Interviewer: The target is a methyltransferase domain-containing protein from Actinomycetota.

Target sequence: MAETEGTRTFAVAGTTYDSFMGRYSVPLAALFADAAGVTTGRQAVDVGCGPGALTTVLVERLGADAVLACDPSPSFVQECSARLPGVAVREGRAEELPFADDVADLALAQLVLHFVSDAHRAAQEMARVVRPGGTVAACVWDFANGM

Starting antibody Fv, numbered sequentially along each chain: VH: EVQLVESGGGLIQPGGSLRLSCAASGLTLSNYAMSWVRQAPGKGLEWVSVIRRGGLTDYADSVKGRFTISRDNSKNTLYLQMNSLRAEDTAVYYCARKYNRIESWGQGTLVTVSS VL: DIQMTQSPSSLSASVGDRVTITCQASQDISIFVNWYQQKPGKAPKLLIYDAKTLHTGVPSRFSGSGSGTDFTFTISSLQPEDIATYYCQQKLLYPYTFGQGTRLEIK

Designer: All structures and outcomes here are a model's predictions, plausible but unmeasured.

Interviewer: Round one combines heavy-chain Arg52Ser, Arg53Leu and Lys98Asp with light-chain Leu92Asp. What happens?

Designer: Predicted binding is far weaker, with no reliable bound structure. Originally, heavy-chain Arg53 in CDR-H2 forms a salt bridge with target Asp102 and hydrogen bonds to the backbone of Ala127, Arg128 and Val130. Heavy-chain Arg52 lies against target Asp101 and Arg128. Removing positive charge beside two aspartates may hurt, but no single change can be blamed.

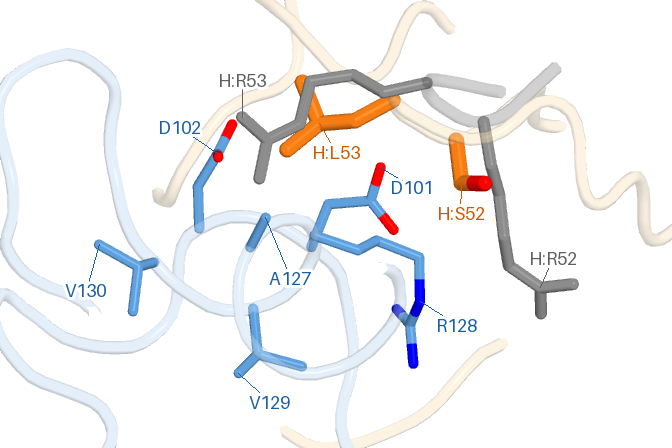
Heavy-chain Arg52Ser and Arg53Leu on the earlier pose, with old side chains gray, new ones orange, and target residues including Asp101, Asp102 and Arg128 blue. Throughout, dashed lines are the polar contacts of just the one model drawn; the text counts only contacts that most of the models share.

Interviewer: What about heavy-chain Arg53His alone?

Designer: It is strongly disfavored by the calculation. The placement becomes uncertain, but histidine, shorter and mostly neutral, probably cannot reproduce arginine's salt bridge and backbone bonds.

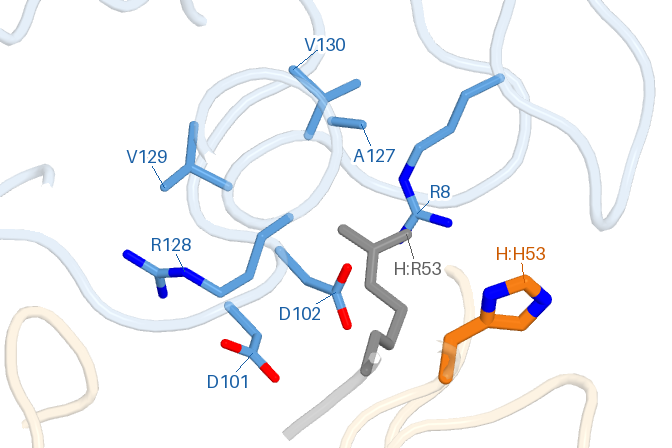
Heavy-chain Arg53His near target Asp102, Ala127, Arg128 and Val130.

Interviewer: And light-chain Ile31Tyr, in CDR-L1?

Designer: That is predicted to impair binding severely. Isoleucine rests against Asp65 in a target loop. The larger ring may not fit there, though no dependable structure shows this.

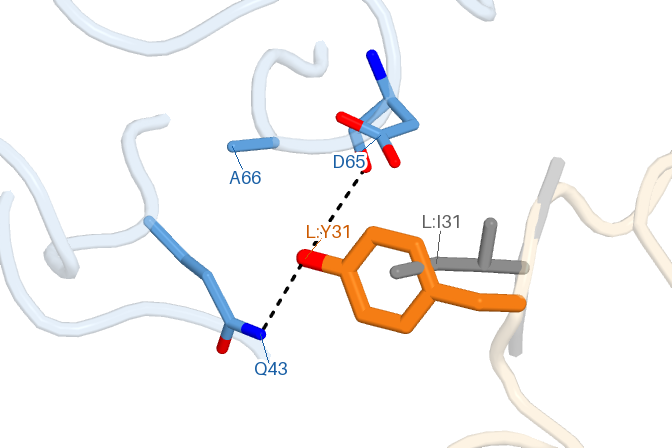
Light-chain Ile31Tyr near target Gln43 and Asp65.

Interviewer: How does heavy-chain Arg101Pro fare in CDR-H3?

Designer: Predicted binding is weaker. Arginine hydrogen bonds to target Gln43 and pairs with Asp105, despite the target's positive Arg131 nearby. Proline can make neither bond and keeps no lasting contact.

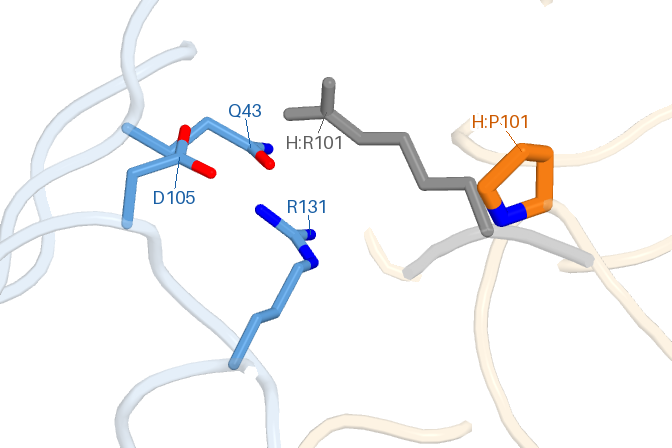
Heavy-chain Arg101Pro near target Gln43, Asp105 and Arg131.

Interviewer: Round five joins heavy-chain Tyr32Phe and Arg53Ile to light-chain Asp50His and Leu92Glu.

Designer: The set is computed to be very unfavorable, and its contacts are unresolved. Besides removing the arginine, it puts a charge where light-chain Leu92 nestles against target Leu68 and Phe99. Either could be costly.

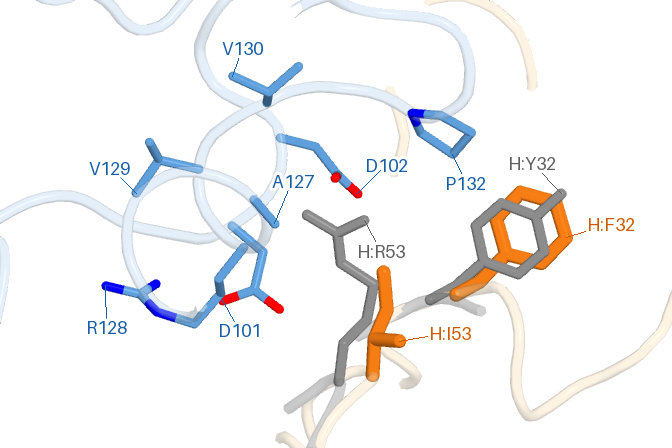
Heavy-chain Arg53Ile and Tyr32Phe on the earlier pose, near target Asp102 and Pro132.

Interviewer: What of heavy-chain Arg53Ser and Arg101Gln with light-chain Phe32Leu and Tyr96Trp?

Designer: Predicted binding is about the same, so the start remains the running best. Both arginine positions lose their contacts, and the tryptophan only grazes target Ala100. Light-chain Leu32 still meets target Leu68 and Val103, while light-chain Ser30 gains a hydrogen bond to the backbone of target Asp65. Gains may offset losses.

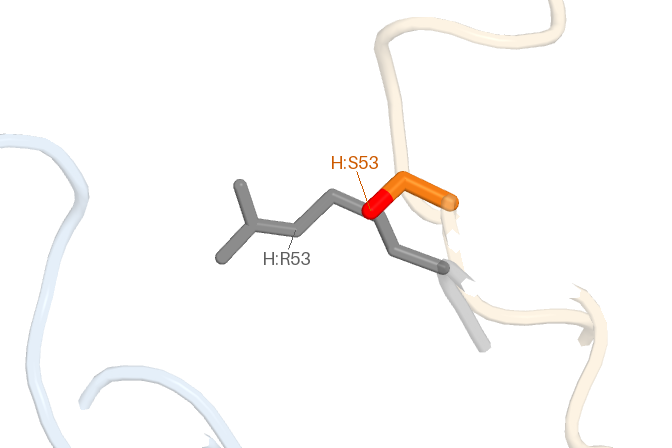
Heavy-chain Arg53Ser, with the old binder laid onto the new pose.

Interviewer: And light-chain Leu92Tyr by itself, in CDR-L3?

Designer: The calculation strongly disfavors it. Leucine sits against target Leu68 and Phe99 while its backbone hydrogen bonds to that of target Ala100. No clear arrangement emerges for tyrosine, whose bulk may disturb both interactions.

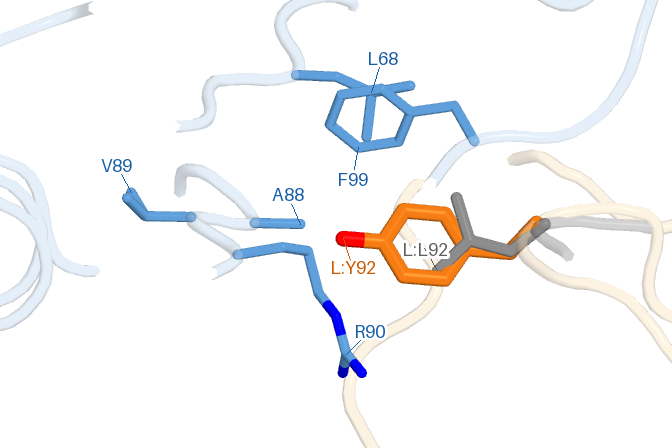
Light-chain Leu92Tyr near target Leu68, Arg90 and Phe99.

Interviewer: Round eight has heavy-chain Tyr99Arg, Asn100Gln and Arg101Phe, plus light-chain Leu92Asp.

Designer: Predicted binding is much weaker, without a trustworthy complex. The first two positions had little contact to lose, so suspicion falls on losing the arginine's polar bonds and placing aspartate against a hydrophobic patch.

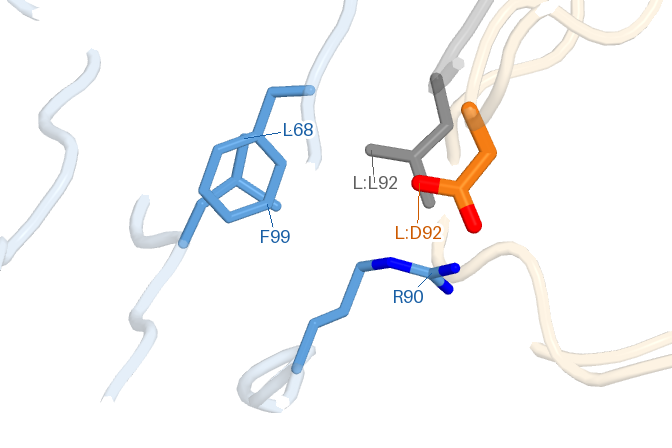
Light-chain Leu92Asp on the earlier pose, near target Leu68, Arg90 and Phe99.

Interviewer: What about heavy-chain Ala33Tyr, Arg52Phe and Tyr99Arg with light-chain Ile31Leu?

Designer: Together they are predicted to impair binding greatly. Heavy-chain Ala33 and Arg52 both touch target Asp101. Two aromatic rings might crowd that residue, but the new geometry is uncertain.

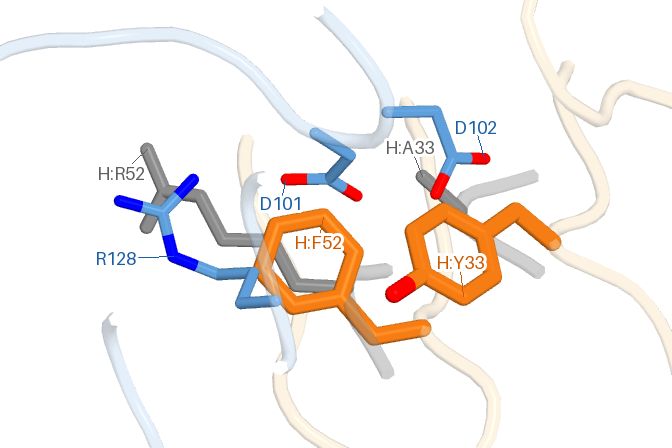
Heavy-chain Arg52Phe and Ala33Tyr near target Asp101, Asp102 and Arg128.

Interviewer: Next come heavy-chain Arg52Tyr and Arg53Met with light-chain Ile31Arg and Tyr94Leu.

Designer: They are computed to be highly unfavorable, leaving no settled binding mode. Light-chain Tyr94 hydrogen bonds to target Asp101, which a leucine side chain cannot do. With both CDR-H2 arginines also gone, that acidic loop probably lacks partners.

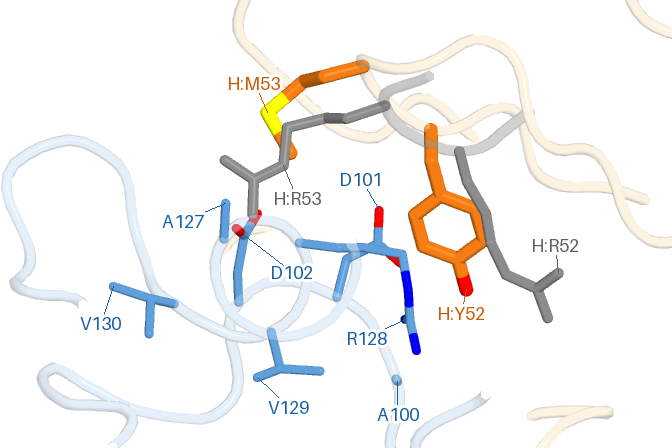
Heavy-chain Arg53Met and Arg52Tyr on the earlier pose, near target Asp101, Asp102 and Arg128.

Interviewer: What does light-chain Ser30Ile do?

Designer: Predicted binding is far weaker. Serine only brushes target Asp65 and Ala88, and the variant cannot be placed reliably, so the contacts do not explain the loss.

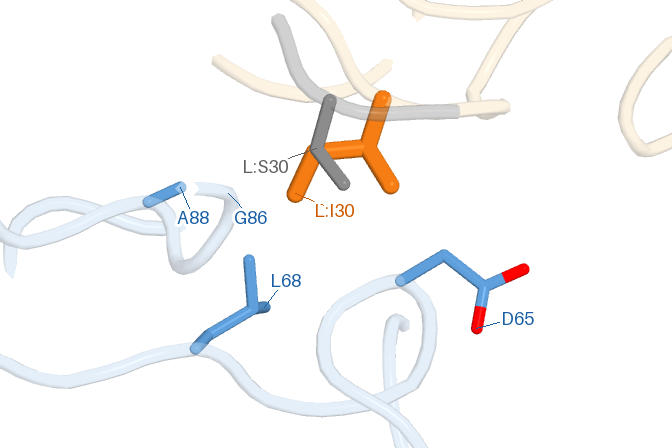
Light-chain Ser30Ile near target Asp65, Leu68 and Ala88.

Interviewer: And heavy-chain Arg101Phe on its own?

Designer: It is heavily disfavored by the calculation. No credible complex forms, but a nonpolar ring seems poorly suited to target Gln43, Asp105 and Arg131.

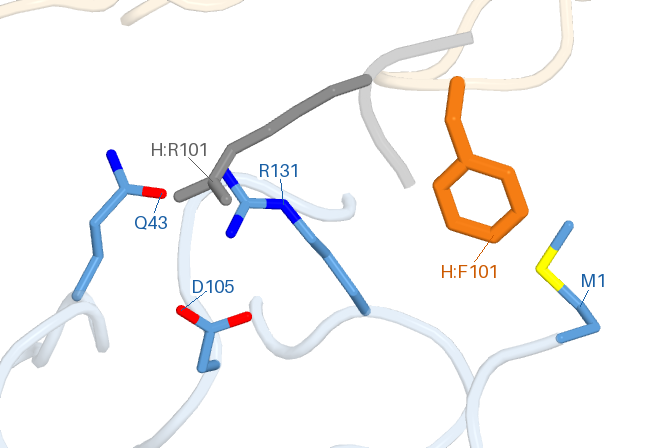
Heavy-chain Arg101Phe near target Gln43, Asp105 and Arg131.

Interviewer: Round thirteen pairs heavy-chain Tyr32Asn and Arg101Lys with light-chain Asp50Arg and Tyr94His.

Designer: This is predicted to impair binding sharply, and the new contacts are unknown. The heavy-chain tyrosine had leaned on target Pro132, and the light-chain one on Ala100 and Asp101. Losing them may matter, as may adding positive charge near target Arg131.

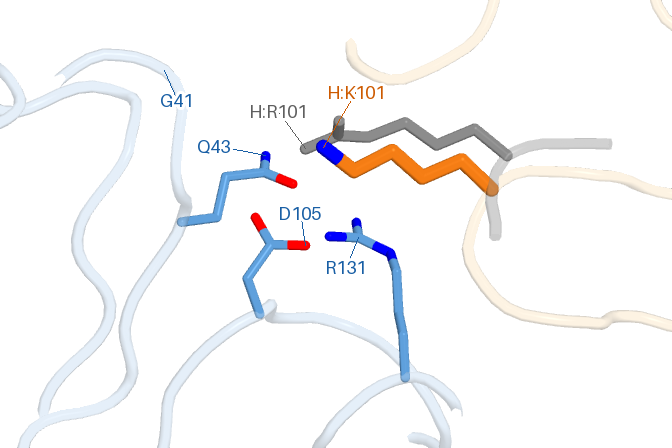
Heavy-chain Arg101Lys on the earlier pose, near target Gln43, Asp105 and Arg131.

Interviewer: How about heavy-chain Asn31Val, Arg53Asp and Leu56Gln with light-chain Phe32Tyr?

Designer: Predicted binding is essentially unchanged, and the changes are not kept. The arginine's contacts vanish, but light-chain Tyr32 and Ser30 gain hydrogen bonds to the target backbone at Val103 and Asp65, respectively, perhaps compensating.

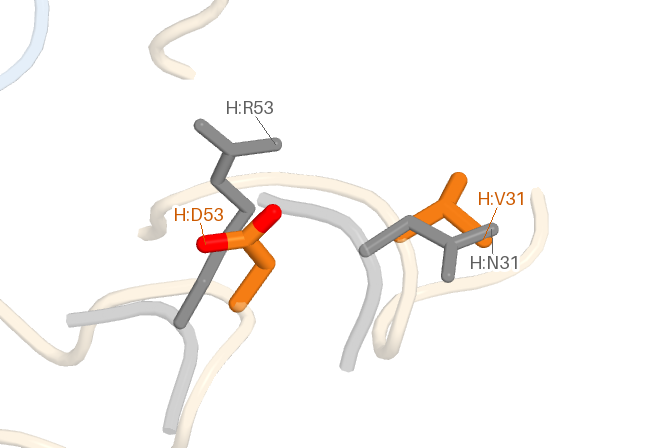
Heavy-chain Arg53Asp and Asn31Val, with the old binder laid onto the new pose.

Interviewer: And light-chain Phe32Leu alone?

Designer: It is predicted to improve binding greatly and becomes the running best. Leucine keeps the ring's contacts with target Leu68 and Val103. Light-chain Ser30 gains the bond to target Asp65's backbone, and light-chain Leu93 reaches target Pro98. The smaller side chain may let these loops settle closer. Round six included this change, so its three companions together apparently cancel the benefit.

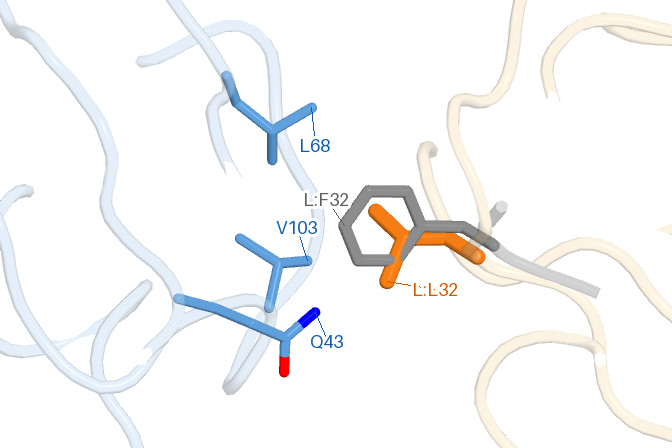
Light-chain Phe32Leu near target Gln43, Leu68 and Val103.

Interviewer: On that design, what follows from heavy-chain Tyr32Arg, Ala33Leu and Tyr99Trp with light-chain Leu93Val?

Designer: Predicted binding is stronger, and all four join the running best. On the heavy chain, Leu33 keeps contact with target Asp101, Trp99 retains Pro132 but not Asp102, and Arg32 has no stable partner. Light-chain Val93 holds target Arg90 but loses Pro98. Heavy-chain Arg53 gives up its bonds to target Ala127 and Arg128 and now meets Pro132. These contacts do not clearly explain the gain.

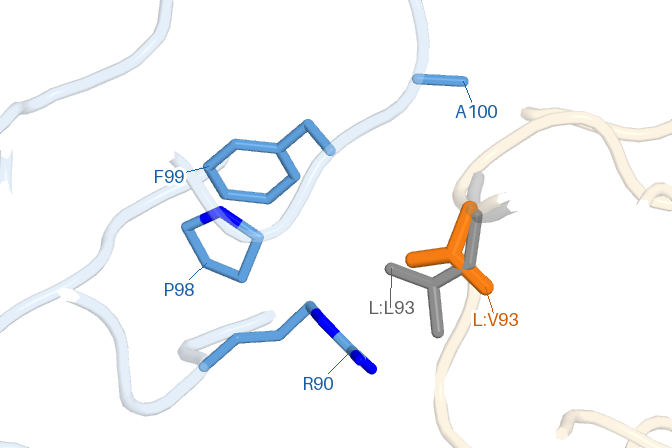
Light-chain Leu93Val near target Arg90 and Pro98.

Interviewer: What does heavy-chain Arg101Lys do from there?

Designer: It is computed to be about neutral, so arginine stays. In the running best, that arginine already lacks its salt bridge to target Asp105. Lysine loses the bond to target Gln43 and remains near Arg131, while heavy-chain Arg53 regains its bond to target Ala127.

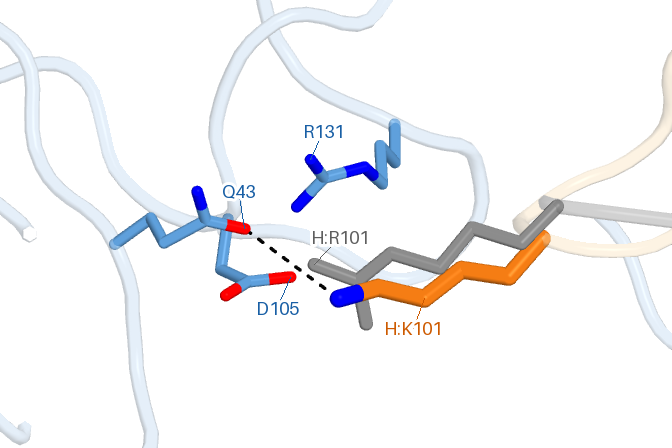
Heavy-chain Arg101Lys near target Gln43, Asp105 and Arg131.

Interviewer: Which design is best overall?

Designer: The one from round sixteen, with far stronger predicted binding than the start. It carries heavy-chain Tyr32Arg, Ala33Leu and Tyr99Trp, and light-chain Phe32Leu and Leu93Val.

Final sequence: VH: EVQLVESGGGLIQPGGSLRLSCAASGLTLSNRLMSWVRQAPGKGLEWVSVIRRGGLTDYADSVKGRFTISRDNSKNTLYLQMNSLRAEDTAVYYCARKWNRIESWGQGTLVTVSS VL: DIQMTQSPSSLSASVGDRVTITCQASQDISILVNWYQQKPGKAPKLLIYDAKTLHTGVPSRFSGSGSGTDFTFTISSLQPEDIATYYCQQKLVYPYTFGQGTRLEIK

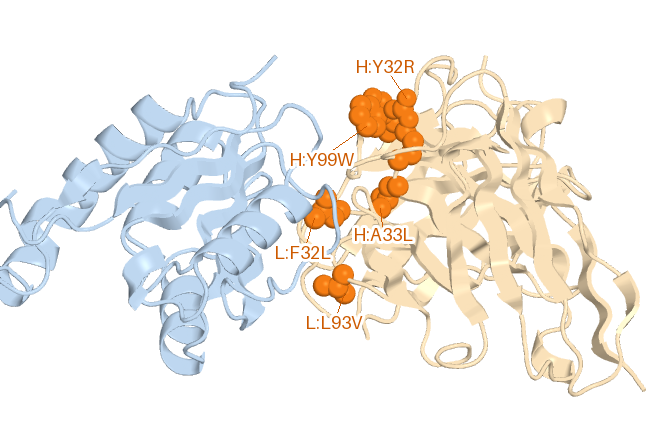
The final complex, with the target pale blue, the binder pale orange and changed side chains as orange spheres.

Interviewer: So what does this target want from a binder?

Designer: The predictions favor medium-sized hydrophobic side chains against target Leu68, Phe99 and Val103, namely leucines at light-chain 32 and 92. Around target Asp101 and Asp102, they favor positive charges and hydrogen bond donors: heavy-chain Arg52 and Arg53, and light-chain Tyr94. Replacing that Arg53 breaks even only in sets that also change light-chain 32.

At heavy-chain 101, beside target Gln43, they favor a long, flexible arginine or lysine over proline or phenylalanine. On the light chain, they favor keeping Ser30 and Ile31 next to target Asp65, and avoiding the added bulk of isoleucine at 30 or tyrosine at 31 or 92.